# Side-chain changes at the interface between a helical minibinder and a DUF4440 protein

A tyrosine on a β-strand of the target offered its ring for packing and its hydroxyl for hydrogen bonding, amid largely nonpolar strands bordered by charged loops. The target was a DUF4440 domain-containing protein from the FCB group of bacteria, and its partner was a 74-residue minibinder.

Target sequence: MRLRILAVGLVLVTGPGQAQEVDQEPSVELPAALARVLTDYEAAWRRGDAAGLARLFVEDGFVLSPRLPPIRGRGRIEEHYAGDGSTLLLRAIAYATEGSVGYVIGGYRYRKGPDVGTFTLTLQRAPGGRWLIVSDMDNSDRPRAR

Starting binder sequence: MKTEAEEIAEIGAARFEEVAKFLKKLGATKILDELFEIYRESAKKEIRKVMGDEISDEDLEALIDAMFKYRPKR

Structure prediction before any mutation:
């Protein structure tokens, strides 16, 4: 599988008042266990469940936000994401697995429309088969909003 | 005193090294090599965004190679 950063957008300027919603490629189909990581992430974000979000990571996992030092460990990750729930929509662009290691490259957005940022999740599969996030790298120009 | 481009490259390399610590113990050399390229390209993109035309492609590659010391096997 080949690395791609793919943002697909077409903005049609149709006159005063409106930028049109642009199409982008649909989410790549992930194996069920990897797909569950994204859906659990979205659900925790929507609920404002920072502790649940942090538990998606391995104990010593970390967040790599734009221009910030790594945010390491479930405690600091929980503090970082503390706040009210809101919508986050994740789209898978690419993935790969090798034994108990995997990654997902994707885009994210806060509402209908094109992705506003991209991410790379690096994951480790636990003995029970559940994937946990080792690293969540946000490739946008600013930290992911809450 | 480091330039902004040098700081970005150093941060990107450090980010990769943090991920590599977890992965080397698991023997996932293909994924590690792929992630190296992902992290490397991310750092280059960030430097280009900041520097624009002020850094040549050759100088950008040289800076990245100096900071990203991991060498994938093919």
């Amino acid at each position: 599988m080949r690395l791609r950063i793919l943002a697909v957008g077409l903005v049609l300027v149709t006159g005063p008042g409106q930028a049109q919603e642009v199409d982008q490629e649909p989410s790549v189909e992930l194996p069920a266990a990897l797909a569950r990581v994204l859906t659990d992430y979205e659900a925790a974000w929507r609920r404002g469940d920072a502790a649940g979000l942090a538990r998606l990571f391995v104990e010593d996992g970390f967040v790599l936000s734009p221009r910030l030092p790594p945010i390491r460990g479930r405690g600091r990750i929980e503090e970082h994401y503390a706040g009210d729930g809101s919508t986050l929509l994740l789209r898978a662009i690419a993935y790969a697995t090798e034994g108990s290691v995997g990654y997902v490259i994707g885009g994210y957005r806060y509402r209908k429309g094109p992705d506003v940022g991209t991410f790379t999740l690096t994951l480790q599969r636990a003995p029970g088969g559940r994937w946990l996030i080792v690293s969540d790298m946000d490739n946008s120009d600013r930290p992911r909003a809450r | 005193m480091k330039t902004e481009a040098e700081e970005i490259a150093e941060i990107g390399a450090a980010r990769f090294e943090e991920v590599a610590k977890f992965l080397k113990k698991l023997g996932a050399t293909k994924i590690l090599d792929e992630l190296f390229e992902i992290y490397r390209e991310s750092a280059k993109k960030e430097i280009r965004k900041v520097m624009g035309d002020e850094i040549s492609d050759e100088d950008l590659e040289a800076l990245i190679d100096a900071m990203f010391k991991y060498r994938p096997k093919r």

All structures and binding outcomes here are predictions from modelled interfaces, not measurements.

That tyrosine, Tyr103, met Ile31, Glu34, Leu35 and Ile38 of binder helix 2, while helix 1 lay across the target's Phe62, Leu64, Val101, Thr122 and Val134. Each design was built from and compared with the template, meaning the best binder so far.

## 1. Positions 28 and 31

The design p.Ala28Arg/p.Ile31Ser came out far behind the starting binder in the prediction. In the template, loop residue Ala28 rested on target Val101, and Ile31 nestled among the target's Ala96, Thr97, Glu98, Val101 and Tyr103. The variant could not be placed reliably. Crowding by arginine, lost nonpolar packing with serine, or both may have been responsible.

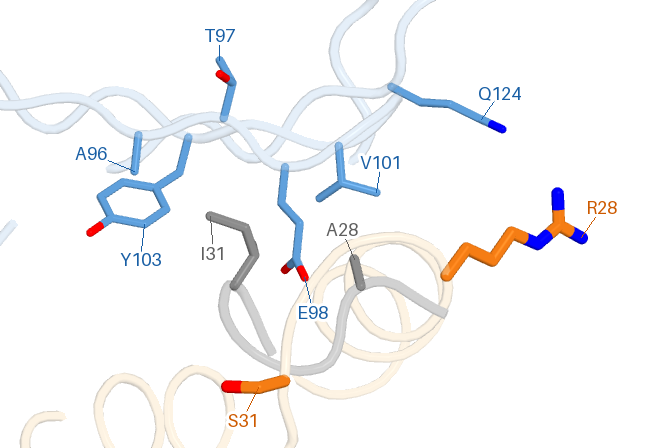
The p.Ala28Arg/p.Ile31Ser variant is laid onto the template's pose near target Glu98, Val101 and Tyr103, with old side chains gray, new ones orange and target residues blue. Throughout, dashed lines are the polar contacts of just the one model drawn; the text counts only contacts that most of the models share.

## 2. Positions 23 and 46

The pair p.Leu23Arg/p.Glu46Arg underperformed in silico. On helix 1, Leu23 had touched target Val101 and Thr122, whereas arginine touched Val101 and Val134. On helix 2, Glu46 had only grazed target Arg67, and its replacement hydrogen-bonded to the backbone of target Asn139 and Ser140. The cost of putting a charge among valines may have outweighed that bonding.

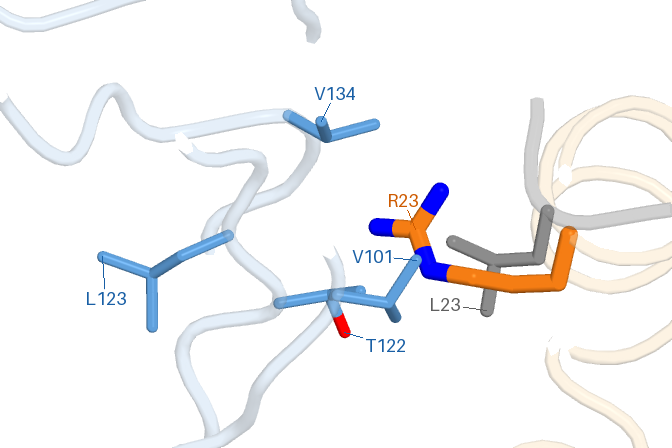
The change p.Leu23Arg is shown with target Val101, Thr122 and Val134.

## 3. Positions 15 and 42

With p.Arg15Gln/p.Ser42Ala, the binder came out ahead in the prediction and became the template. On helix 1, Gln15 preserved arginine's packing against target Leu64 and its hydrogen bond to the Ser65 backbone. On helix 2, Ala42 exchanged serine's hydrogen bond to target Asn139 for nonpolar contact with Met137.

Elsewhere, binder Ile8 reached target Arg67, binder Tyr39 lost its hydrogen bond to target Ser135, and binder Lys49 left its salt bridge with target Asp141 for the Ser140 backbone. Less positive charge near the target's arginines could have helped, as could the methionine contact, but neither change was tested alone.

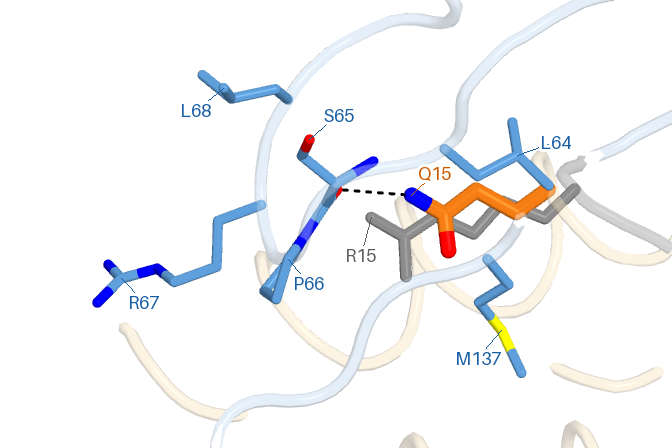
The change p.Arg15Gln is shown with target Leu64, Ser65 and Arg67.

## 4. Positions 15 and 30

The changes p.Gln15Ile/p.Lys30Trp were expected to hurt greatly, and no dependable complex emerged. Branched, nonpolar isoleucine had no side-chain donor to replace glutamine's beside target Ser65. Lys30, early in helix 2, had bonded to target Glu98 through its backbone, which tryptophan could in principle also do, although its bulk might have interfered.

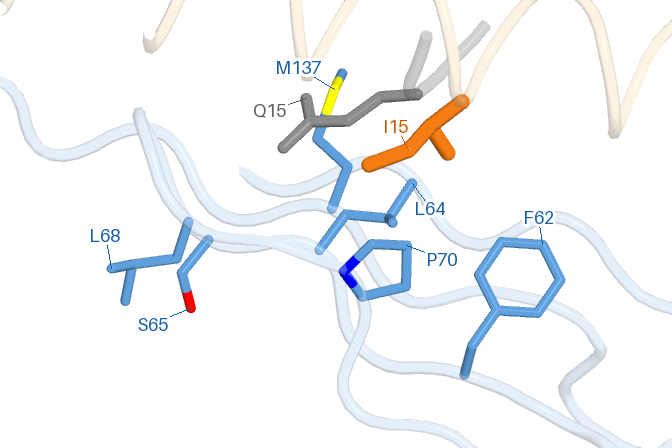
The change p.Gln15Ile is laid onto the template's pose beside target Leu64 and Ser65.

## 5. Positions 15 and 18

The prediction put p.Gln15Tyr/p.Glu18Ala far behind the template. Tyr15 kept glutamine's contacts, adding packing against target Pro70 and a hydrogen bond to the Leu68 backbone. Ala18 still touched target Phe62 but lacked glutamate's salt bridge to Arg72, and binder Ile8 and Ile11 parted from target Arg67. The large ring may have displaced helix 1, or alanine may have covered too little surface.

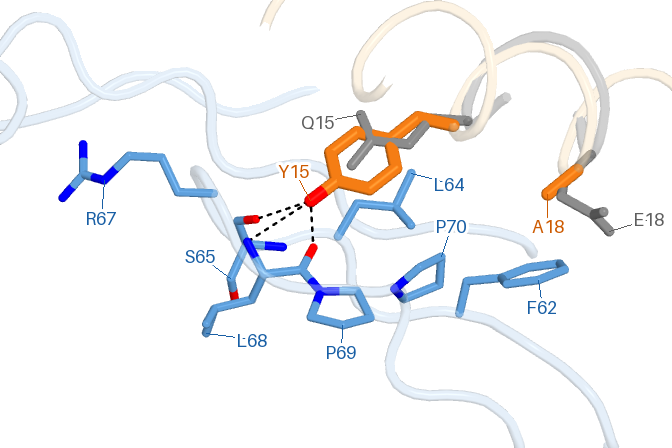
The changes p.Gln15Tyr/p.Glu18Ala are shown with target Phe62, Leu64, Leu68 and Pro70.

## 6. Positions 15 and 31

The design p.Gln15Met/p.Ile31Ser underperformed severely in silico and yielded no trustworthy binding arrangement. Methionine removed the amide facing the target's Ser65 backbone, while serine removed much of the hydrocarbon lying against target Val101 and Tyr103. Ser31 had also appeared in design 1, which cast suspicion on it without isolating its effect.

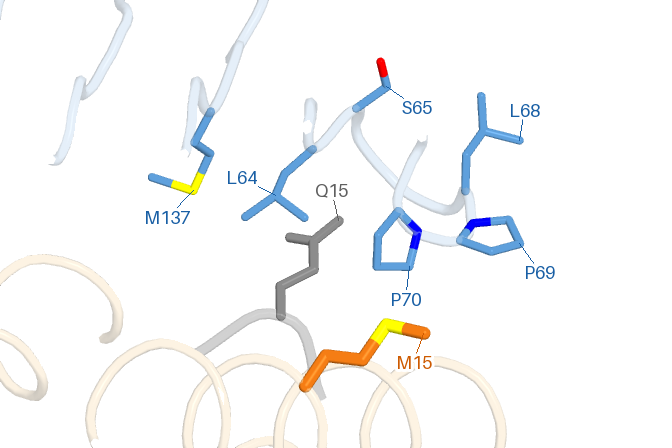
The change p.Gln15Met is laid onto the template's pose near target Leu64, Ser65 and Pro70.

## 7. Positions 15 and 18

The pair p.Gln15Asn/p.Glu18Leu outperformed the template in silico and was carried forward. The shorter amide of Asn15 still reached target Leu64 and the Ser65 backbone. Leu18 gave up the salt bridge to target Arg72 and lay against Phe62 and Pro70, whose nonpolar rings plausibly suited it, though the credit could not be divided.

Binder Ile11 and Ile38 gained contacts with target Pro66 and Thr120, respectively, and binder Glu46 formed a salt bridge with target Arg67. Binder Val19 lost touch with target Phe62, as did binder Ala42 with target Met137.

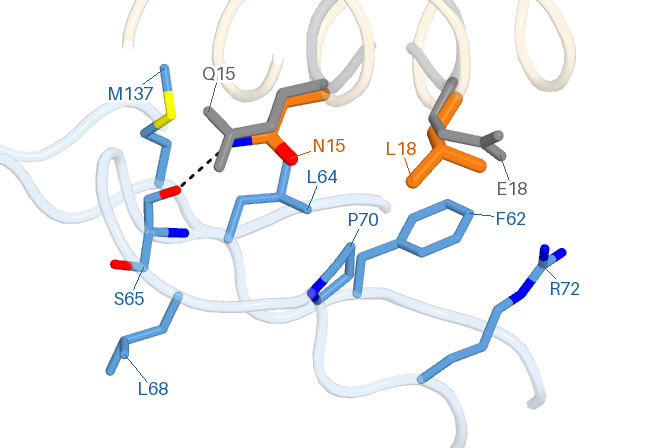
The changes p.Gln15Asn/p.Glu18Leu are shown with target Phe62, Ser65, Pro70 and Arg72.

## 8. Position 23

The single change p.Leu23Val was expected to help, and this design became the template. Valine kept leucine's contact with target Val101 but no longer reached Thr122, which binder Leu35 also left. Meanwhile, binder Thr29 gained a backbone hydrogen bond to target Glu98, binder Lys30 packed against that glutamate, and binder Ile31 met target Gly102. The smaller side chain perhaps let the start of helix 2 settle closer.

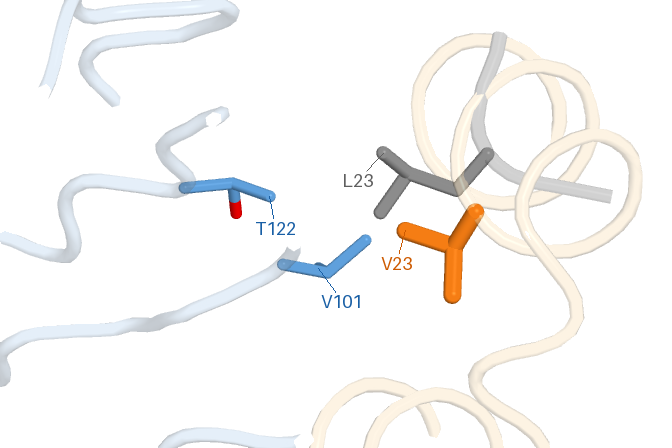
The change p.Leu23Val is shown with target Val101 and Thr122.

## 9. Position 4

The change p.Glu4Asp left the prediction essentially level and was not retained. Glu4, early in helix 1, had packed against target Arg67 and formed a salt bridge with it, whereas the shorter aspartate scarcely reached it. That bridge appeared dispensable, possibly because binder Glu46 also paired with the arginine.

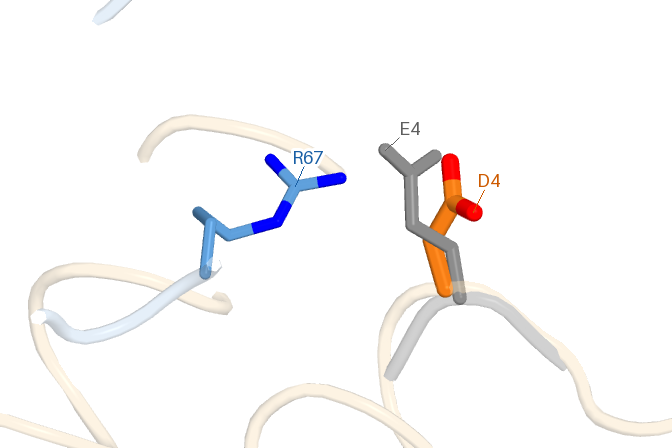
The change p.Glu4Asp is shown with target Arg67.

## 10. Position 49

In silico, p.Lys49Gln roughly matched the template, which stayed in place. Glutamine maintained the contact between helix 2 and target Arg142 but lost lysine's hydrogen bond to the Ser140 backbone. Neither that bond nor the positive charge seemed to contribute much.

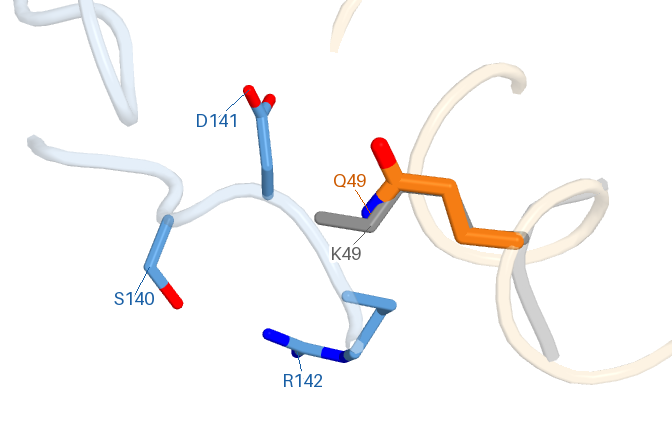
The change p.Lys49Gln is shown with target Ser140, Asp141 and Arg142.

## 11. Position 8

The design p.Ile8Val made no clear predicted difference and was set aside. Valine, one carbon smaller, still leaned on target Arg67, which probably sufficed. Binder Lys45 gained contact with target Asp141, and binder Lys49 a hydrogen bond to target Ser140, while binder Ile11 and Lys30 lost packing against target Pro66 and Glu98, respectively.

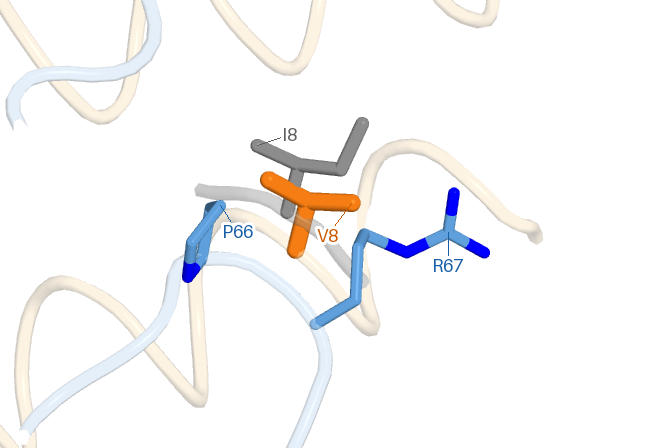
The change p.Ile8Val is shown with target Pro66 and Arg67.

## 12. Position 31

On its own, p.Ile31Glu came out behind in the prediction. Glutamate added hydrogen bonds to the backbone of target Thr97 and Glu98 and still touched Tyr103, but lost isoleucine's packing against Ala96, Val101 and Gly102. Binder Lys30 also stopped packing against target Glu98. The polar bonds apparently could not repay the lost hydrophobic fit and the likely cost of partly burying a charge.

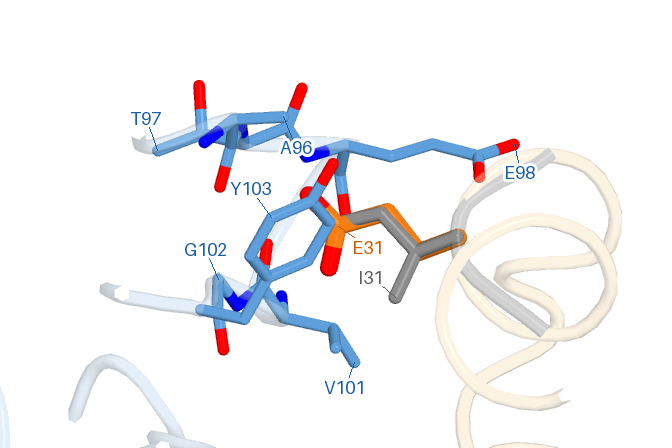
The change p.Ile31Glu is shown with target Ala96, Thr97, Glu98, Val101 and Tyr103.

## 13. Positions 34 and 49

Together, p.Glu34Asp/p.Lys49Gln were expected neither to help nor to hurt, so the template stood. Asp34 preserved glutamate's hydrogen bond and packing with target Tyr103. Gln49 this time kept the bond to the target's Ser140 backbone and touched Asp141 instead of Arg142. Both replacements seemed able to do much the same polar work as their predecessors.

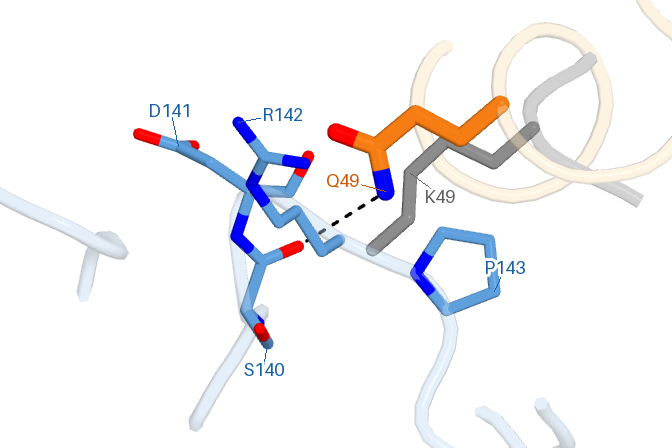
The change p.Lys49Gln is shown with target Ser140, Asp141, Arg142 and Pro143.

## 14. Positions 19 and 31

The design p.Val19Leu/p.Ile31Lys fell far behind in the prediction, with its position on the target unresolved. Val19 had rested on target Thr122, where leucine might have crowded helix 1. Lysine brought a charge to the position that had fitted between target Val101 and Tyr103. A penalty there would agree with design 12, although Leu19 could have contributed.

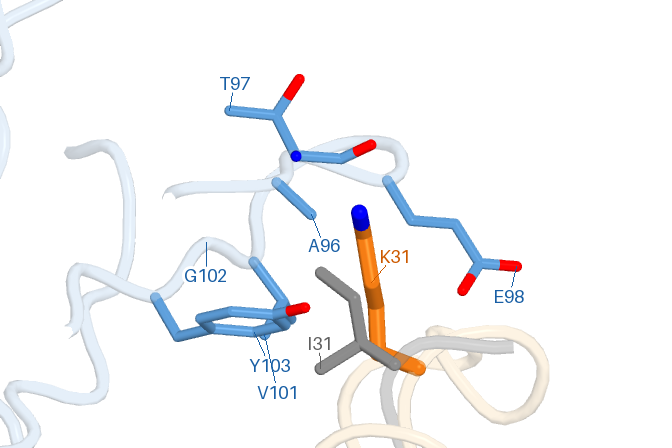
The change p.Ile31Lys is laid onto the template's pose among target Glu98, Val101 and Tyr103.

## 15. Positions 18 and 49

The changes p.Leu18Phe/p.Lys49Pro were expected to hurt. Phenylalanine touched target Phe62 and Pro70, as leucine had, while proline sustained neither of lysine's contacts with target Ser140 and Arg142. Binder Glu46 traded its salt bridge with target Arg67 for a hydrogen bond to Asn139. Since glutamine had been tolerated at position 49, distortion of helix 2 by proline was plausible, as was a poorer fit of Phe18.

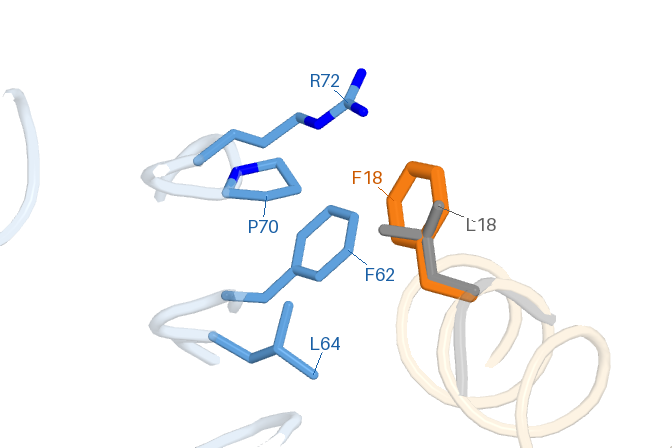
The change p.Leu18Phe is shown with target Phe62, Leu64, Pro70 and Arg72.

## 16. Positions 22 and 39

The pair p.Phe22Leu/p.Tyr39Thr underperformed by a wide margin in silico. Leu22 retained the contact between helix 1 and target Val134. On helix 2, tyrosine had spanned target Leu64 and Met137, but threonine merely brushed the methionine. Binder Ile31 also lost target Ala96, and binder Lys49 its bond to the target's Ser140 backbone. The contacts pointed toward a gap at position 39, although losing either ring could have mattered.

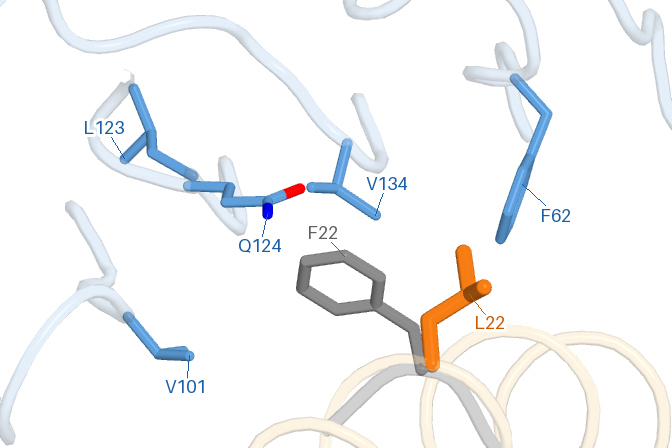
The change p.Phe22Leu is shown with target Phe62, Val101 and Val134.

## The resulting binder and the target's preferences

Design 8 was the best overall, carrying p.Arg15Asn/p.Glu18Leu/p.Leu23Val/p.Ser42Ala relative to the start. It came out far ahead of the starting binder in the prediction, with a confidently modelled interface.

Final binder sequence: MKTEAEEIAEIGAANFELVAKFVKKLGATKILDELFEIYREAAKKEIRKVMGDEISDEDLEALIDAMFKYRPKR

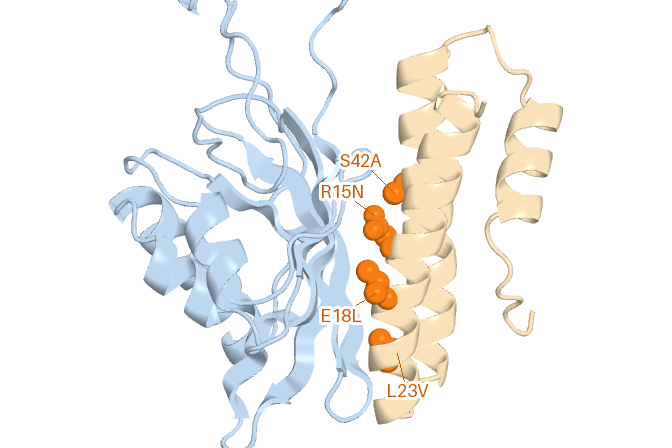
The final complex is shown with the target pale blue, the binder pale orange and side chains that differ from the start as orange spheres.

The predictions favored nonpolar coverage of the target's strands. The clearest evidence concerned binder Ile31, beside target Val101 and Tyr103, and a compact valine at binder position 23. Paired changes gave less direct support to binder Leu18 against target Phe62 and Pro70, to a small Ala42, and to aromatic rings at binder positions 22 and 39. Binder Leu26, Leu35 and Ile38 extended this surface but were never varied.

Among the binder's polar residues, the predictions favored a neutral amide at position 15, facing the target's Ser65 backbone, and accepted either acid at position 34, facing target Tyr103. Peripheral binder positions 4, 8 and 49 tolerated modest changes. The predictions argued against glutamate at position 31 and, from paired changes only, against serine or lysine there, arginine at 23 or 28, isoleucine, methionine or tyrosine at 15, and proline at 49. Overall, they favored preserving a close hydrophobic fit over adding hydrogen bonds at its expense.